# Reviewing a minibinder against an ABM domain-containing protein

A lysine on a loop of the target marked one edge of this binding site. The target was an ABM domain-containing protein, and the rest of the site lay along that loop and across neighbouring helices, where hydrophobic side chains mixed with charged ones. The binder was an 82-residue minibinder that met this surface with its first two helices.

Target sequence: MPSASRPAPPYYAAIFTSRRRKQVRGKSDGYDLMSAEMANLVSSQSGFLGSESARRPDGVGITVAFFKDEASILAWRNNPDHSVAQRLGREKFYDEYELTIAKVERSYGWKWEGVEAKAKI

Starting binder sequence: DELRFDADRQKTRSALRELAFRFLERLSDNGETMSDAADAEFQNTLERLLADIRSSRRSARDIAEAFERDVERFEERYGPLQ

Here is the predicted structure of the unmutated complex.
């Protein structure tokens, strides 16, 4: 879920869509371990503003990662550890993927206040 | 010197992460030749290594030693890693 801590636009979204490669049943290809480590490393990347991810049972997944500027995206792309993950993504993890870079000009949201708001009466 | 020690510590953690990724690739390459139990156990071993690398609680030397012992135990039970 988007966070109130993200600054007002403009900023950038890196939108990664992919289709996971089928795994041998009962065996791991290491994707979960690599994904967790990349999430750890990107969380300390200068200019990283957060991300959201979801993956369908059929293997189609979307990650949206937000960055302050294009330089931060480039720095993450060129990170040596991320480069290993990118290579393994092509060789082992995905059947296909696409990366789209978008400039975010506007953002807004809504939150249902529910039980918390009623309790303050 | 503390600054030099800290720089050496960061280099060693980076080397350990690279090692973890090489083993992760080997696990992926050899998954069909390992039993499900061996596969799961080595994944747990790699997860512990990566978690230790993230933590500031242990030195890189202590992390490397723990990983070496984990690999030794794995190989005693399941045979040498390929």
């Amino acid at each position: 879920m988007p966070s109130a801590s993200r600054p007002a636009p403009p900023y950038y979204a890196a939108i990664f869509t992919s289709r996971r490669r089928k795994q041998v049943r009962g065996k791991s290809d290491g994707y979960d371990l690599m994904s967790a480590e990349m999430a750890n490393l990107v969380s300390s990347q200068s200019g990283f503003l957060g991300s959201e991810s979801a993956r369908r049972p059929d293997g189609v997944g979307i990650t949206v990662a937000f960055f302050k500027d294009e330089a931060s995206i480039l720095a993450w792309r060129n990170n040596p550890d991320h480069s290993v993950a990118q290579r393994l993504g092509r060789e082992k993890f995905y059947d296909e993927y696409e990366l789209t870079i978008a400039k975010v000009e506007r953002s807004y949201g809504w939150k249902w206040e529910g039980v918390e708001a009623k309790a303050k009466i | 010197d503390e600054l030099r020690f800290d720089a050496d510590r960061q280099k060693t953690r980076s080397a350990l992460r690279e090692l973890a990724f090489r083993f992760l690739e080997r696990l992926s390459d050899n998954g069909e030749t390992m039993s499900d139990a061996a596969d799961a156990e080595f994944q747990n071993t790699l997860e512990r290594l990566l978690a230790d690398i993230r933590s500031s609680r242990r030195s890189a030397r202590d992390i490397a030693e723990a990983f070496e012992r984990d690999v030794e135990r794995f190989e005693e039970r399941y045979g040498p890693l390929q």

All structures and binding effects described here were predicted by computer, and none was measured. Each design added one binder mutation to the baseline, meaning the best design up to that point.

## Helix 1 beside the target's R87

The first design carried E25N. The binder's E25 had formed a salt bridge with the target's R87 and rested against L88 and K92, close to the like-charged E91. Where E25N was made, predicted affinity fell sharply. The model could not place the binder reliably, leaving no new contacts to read. Asparagine is shorter and neutral, so loss of the bridge to R87 was a plausible cause.

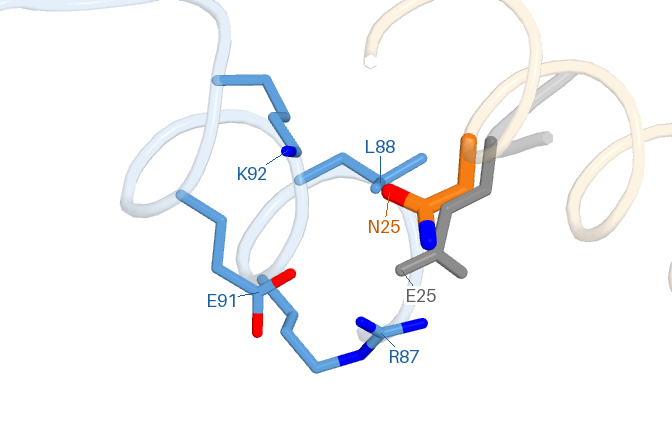
E25N near the target's R87, L88, E91 and K92, with the old side chain in gray, the new one in orange and target residues in blue. Here and below, any dashes link polar atoms that lie close in one sampled model; only those that persist from model to model count as bonds in the text.

## Helix 2 at the lysine loop

D39W replaced an aspartate that lay against the target's K27 and hydrogen-bonded to the backbone of its S28. This design was flagged as probably looser than the baseline. The tryptophan touched the target's S28 and D29 but kept neither original interaction, and the binder's E25 lost contact with the target's K92. The large ring may have been unable to settle as closely into the loop.

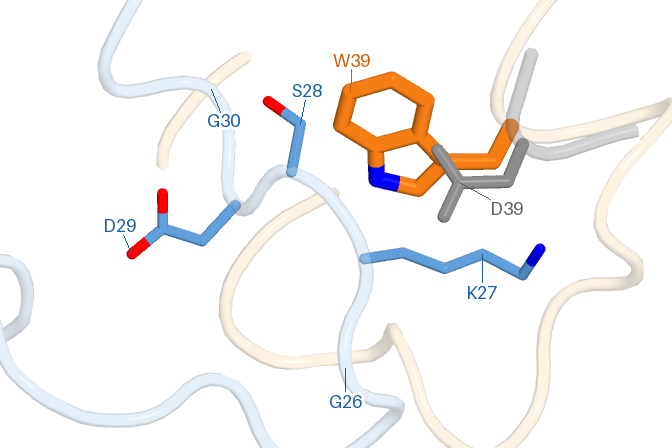
D39W beside the target loop from G26 to G30.

D36F removed a salt bridge to the target's K27. With this mutation, the binder's modelled hold on the target was essentially unchanged, and the baseline stayed as it was. The phenylalanine lay against the target's G26 and K27, while the backbone of the binder's G31 gained a hydrogen bond to K27. Either these contacts compensated or the bridge had contributed little.

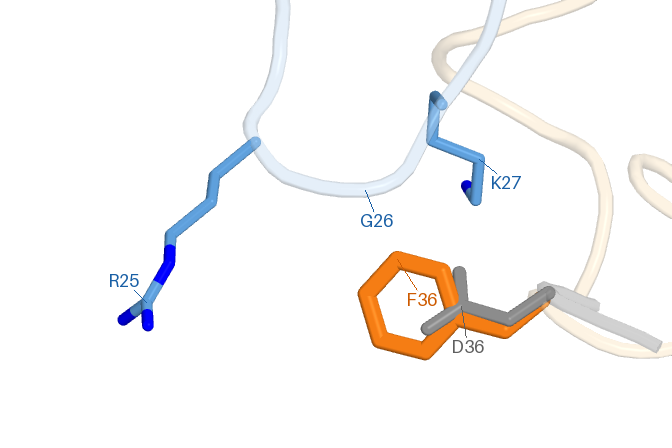
D36F with the target's R25, G26 and K27.

## Helix 2 along the target's L33 and E37

L50Y put a tyrosine where leucine had leaned on the target's E37. With L50Y in place, the binder was predicted to underperform the baseline by a wide margin. No dependable bound structure emerged. The added bulk or the polar hydroxyl might have been hard to accommodate, but this design could not separate the two.

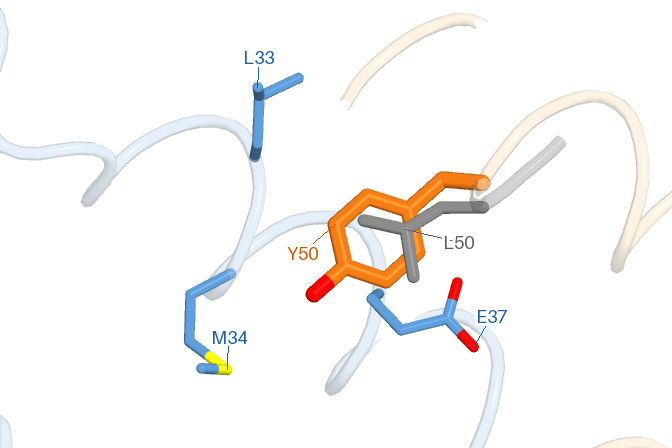
L50Y near the target's L33, M34 and E37.

L46M changed a leucine that sat against the target's L33. The takeaway was that predicted binding deteriorated. Methionine only grazed L33, and contacts also disappeared between the binder's L24 and the target's G30, and between the binder's S28 and the target's K92. Branched leucine probably filled this space better than a flexible, unbranched chain.

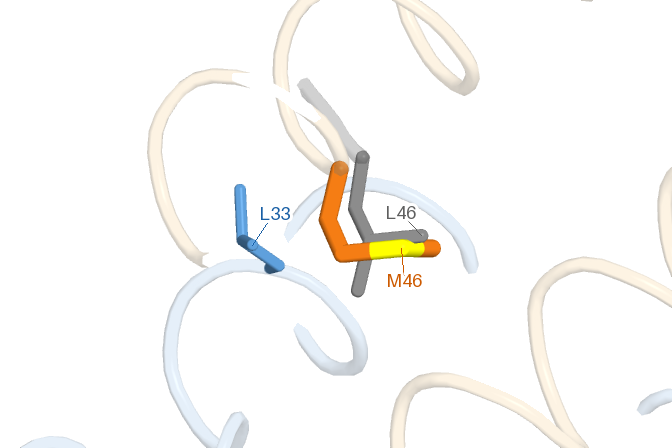
L46M opposite the target's L33.

Q43H replaced a glutamine that touched and hydrogen-bonded to the target's S28. Where this mutation was made, computed affinity climbed, and the design became the new baseline. The histidine still touched the target's S28, but now also lay against L33 and hydrogen-bonded to D32. Its ring seemed well suited to a spot that offered a hydrophobic surface next to a carboxylate.

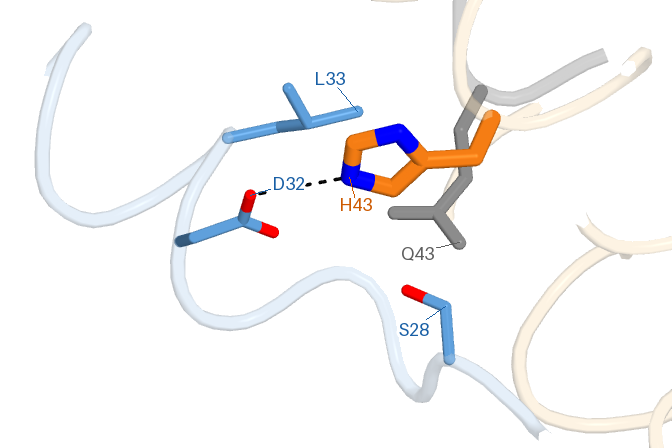
Q43H among the target's S28, D32 and L33.

E47R reversed the charge of a residue resting on the target's L33. It came out as probably indistinguishable from the baseline and was not retained. Arginine lay on L33 just as glutamate had. The contact likely used the aliphatic stem that both share, with little role for the charged tip.

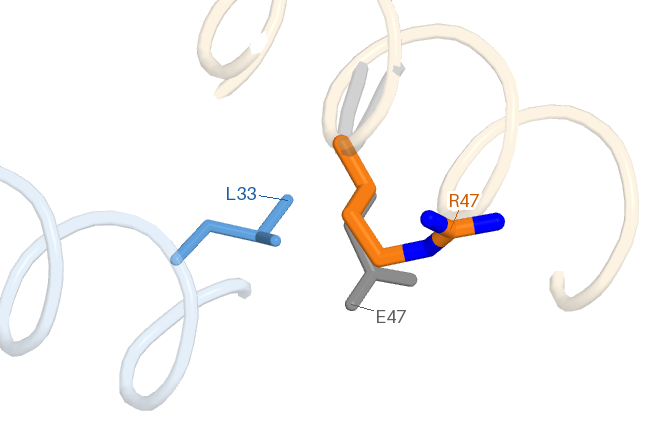
E47R next to the target's L33.

## Around the target's S28, D29 and D81

L27H altered a helix 1 leucine that only brushed the target's S28. With L27H, the predicted hold on the target loosened greatly. The model gave no trustworthy binding geometry, and so slight an original contact did not explain the result. The leucine may have supported the binder's own fold, a job for which a polar ring would be poorly suited.

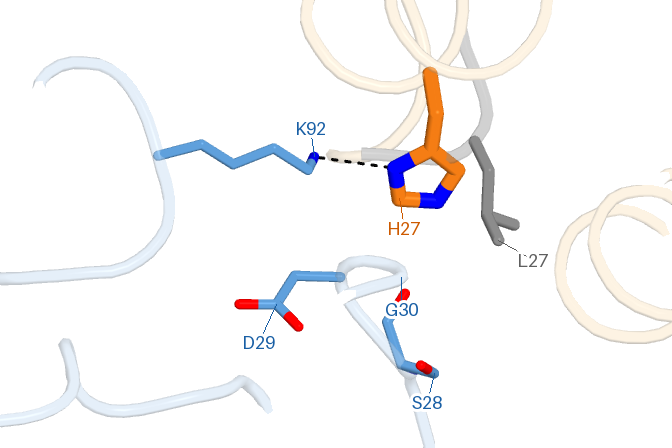
L27H near the target's S28, D29, G30 and K92.

D39H returned to the aspartate that touched the target's K27 and hydrogen-bonded to the backbone of its S28. With D39H in place, the binder was predicted to outperform the baseline, so the mutation was carried forward alongside Q43H. Histidine preserved both interactions and also lay against the target's S28.

Elsewhere, the binder's E32 gained contact with the target's V24, while the binder's S28, D36 and H43 lost contact with the target's D29, G26 and S28, respectively. Unlike tryptophan, the compact ring apparently added packing without sacrificing the backbone hydrogen bond.

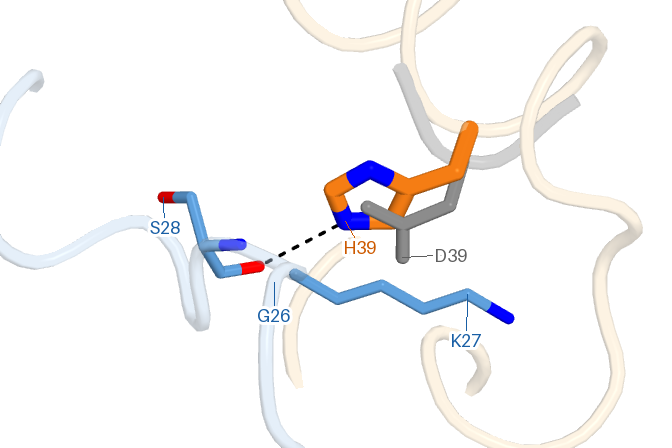
D39H against the target's G26, K27 and S28.

E18Q neutralised a helix 1 glutamate with no consistent target contact. Here, predicted binding held steady, and the mutation was left out. Glutamine formed a hydrogen bond to the target's D81, but a bond at the edge of an interface competes with water and may have brought little net benefit.

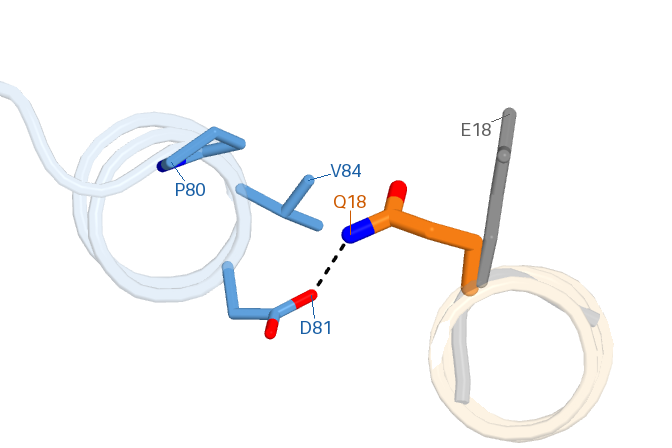
E18Q near the target's P80, D81 and V84.

S28Y enlarged the binder's S28, which in this baseline touched the target's K92. Where S28Y was made, modelled affinity dropped steeply. The tyrosine lay against the target's D29 and K92 and hydrogen-bonded to the K92 backbone. The binder's E25 gained a salt bridge to K92, while its H43 stopped packing against the target's D32. These mostly added contacts did not account for the result, though the ring may have crowded a space suited to serine.

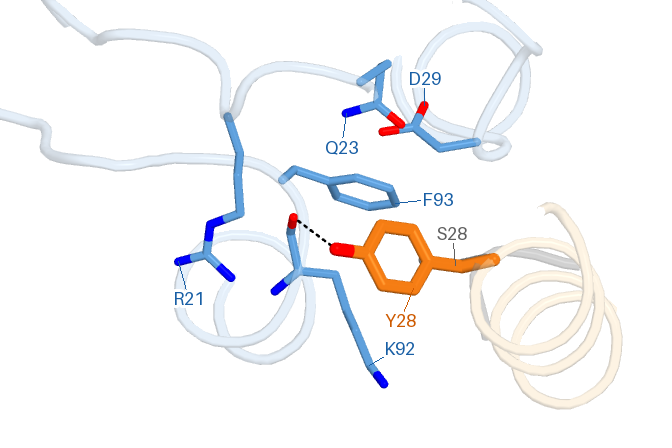
S28Y with the target's D29, K92 and F93.

## Both helices at the target's E37

R17Q replaced an arginine that formed salt bridges with the target's E37 and D81 and also lay against L41. It was flagged as probably much looser than the baseline. Glutamine managed only a hydrogen bond to E37. The acidic patch appeared to need both the positive charge of arginine and the length to span it.

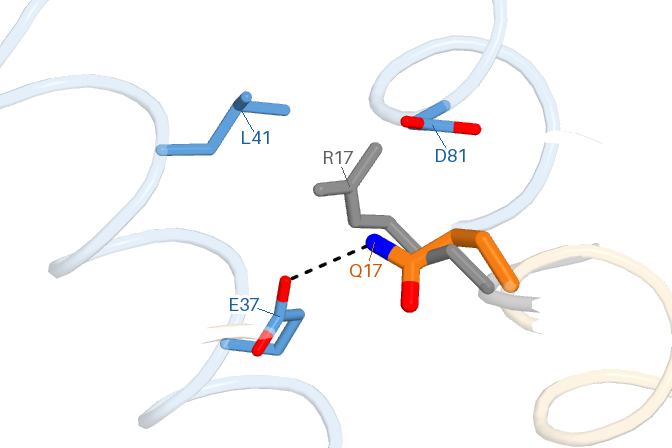
R17Q facing the target's E37, L41 and D81.

L50F revisited the leucine resting on the target's E37. With L50F, the computed hold was about the same, so leucine stayed. Phenylalanine touched the target's L33 as well as E37, while the binder's H43 lost its packing against the target's D32. Since an aromatic ring fitted here, the hydroxyl became the likelier problem in L50Y, although that design had been built on an earlier baseline.

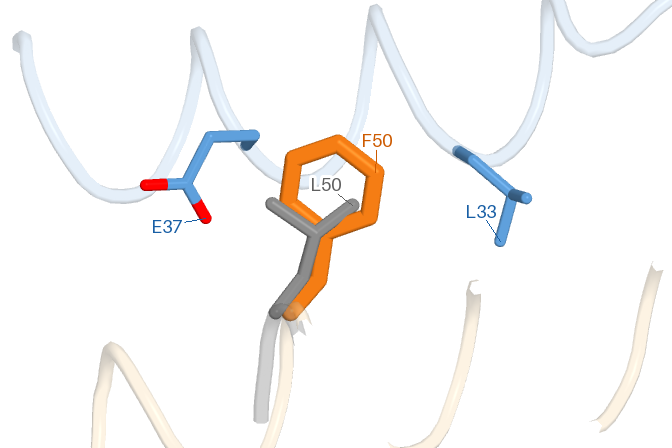
L50F against the target's L33 and E37.

## The lysine loop and its neighbours

D36S shortened and neutralised the aspartate paired with the target's K27. With D36S in place, the binder was predicted to match the baseline, and the mutation was not adopted. Serine made only glancing contact with K27, and the binder's S28 regained contact with the target's D29. Together with D36F, this suggested that the salt bridge was dispensable.

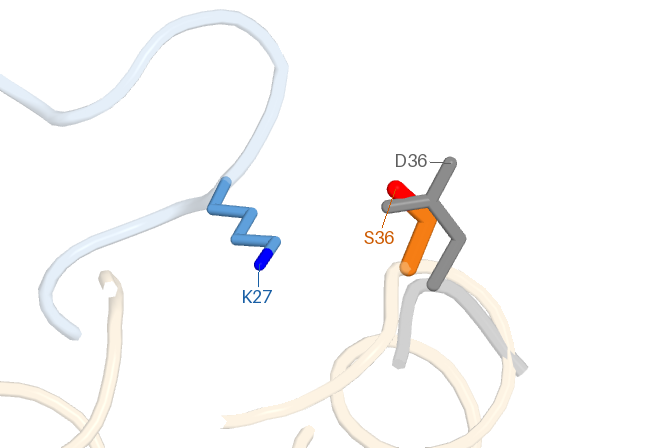
D36S beside the target's K27.

S28D placed a negative charge on the binder where serine had touched the target's K92. The takeaway was a large deterioration in predicted binding. Aspartate formed a salt bridge with K92, but the binder's D29 lost its own bridge to that lysine. The binder's F21 and L24 also came away from the target's E37 and L33, respectively, while its L27 and L50 picked up the target's D29 and L33. The binder seemed to have shifted. As both tyrosine and aspartate fared badly, this position probably needed a small, neutral residue.

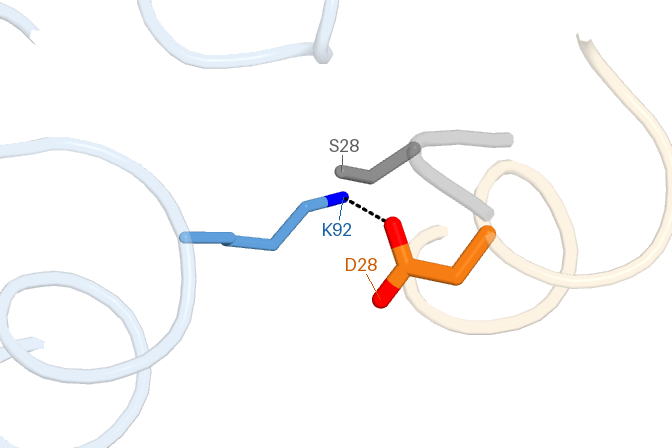
S28D at the target's K92, with the old binder laid onto the new pose.

H43I replaced the histidine that hydrogen-bonded to the target's D32 and lay against D32 and L33. Where H43I was made, expected affinity fell a long way. Isoleucine touched only the target's S28, and contacts elsewhere were rearranged just as with S28D. Glutamine and histidine had each made a hydrogen bond from this position, and isoleucine's inability to do so was a likely reason for the loss.

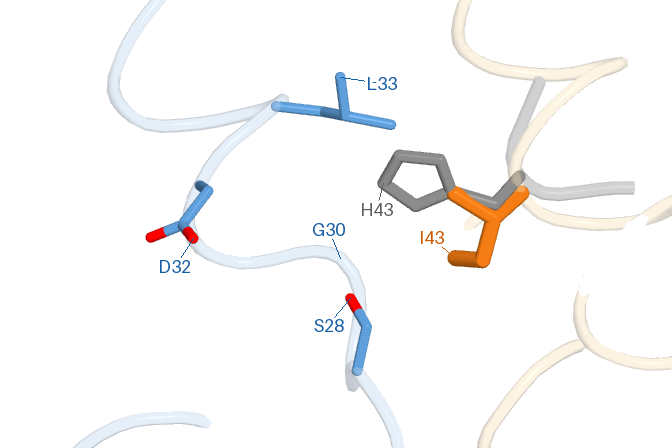
H43I among the target's S28, G30, D32 and L33.

## The middle of helix 1

L24R changed a leucine nestled against the target's G30, L33 and M34. This design was flagged as probably far looser than the baseline. The model found no convincing way to seat the binder. A long, charged side chain would presumably be costly to bury against this nonpolar patch.

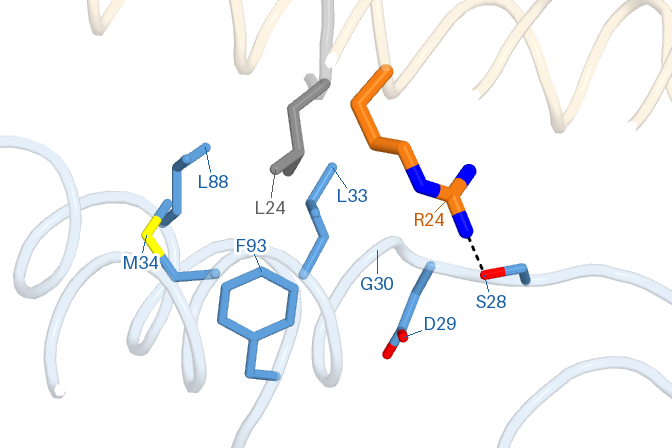
L24R near the target's G30, L33, M34, L88 and F93.

E25Y replaced the glutamate that formed a salt bridge with the target's R87 and touched L88, near E91. With E25Y, the predicted hold loosened markedly. Tyrosine lay against L88 and K92 but made no bridge to R87. Both this mutation and E25N removed the charge repulsion with E91 and still did badly, which suggested that pairing with R87 mattered more.

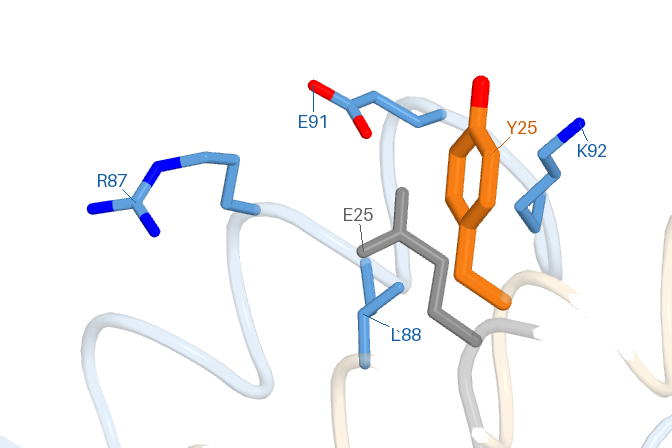
E25Y with the target's R87, L88, E91 and K92.

## The interface as a whole

The best design combined Q43H and D39H. It was predicted to bind far better than the starting binder, and its interface was modelled with confidence.

Final binder sequence: DELRFDADRQKTRSALRELAFRFLERLSDNGETMSDAAHAEFHNTLERLLADIRSSRRSARDIAEAFERDVERFEERYGPLQ

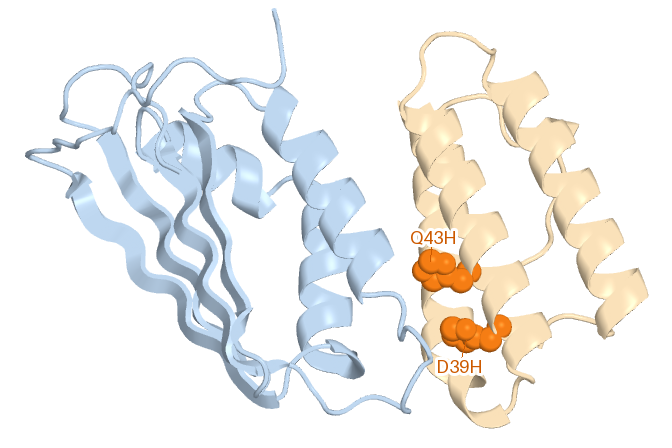
The final complex, with the target in pale blue, the binder in pale orange and the mutated side chains H39 and H43 as orange spheres.

On helix 1, the predictions favored charged anchors on either side of a hydrophobic centre: R17 for the target's E37 and D81, E25 for its R87, and L24 for its G30, L33 and M34. They also favored keeping the binder's L27 and a small, neutral residue at position 28. The binder's F21 lay against the target's M34, M38 and V84, and its D29 and R54 paired with the target's K92 and E37, but these three positions were never varied.

On helix 2, the predictions favored compact rings able to hydrogen-bond, with H39 at the backbone of the target's S28 and H43 at its D32 and L33. Leucine suited position 46, and either leucine or phenylalanine suited position 50. Binder positions 18, 36 and 47 tolerated the mutations tried, without predicted gain.

The changes to avoid in the binder were neutralising R17 or E25, burying charge at 24, putting histidine at 27, adding bulk or negative charge at 28, and removing the hydrogen-bonding group at 43. Tryptophan at 39, methionine at 46 and tyrosine at 50 were also disfavored. Above all, the predictions favored new contacts that left the helix 1 anchors in place.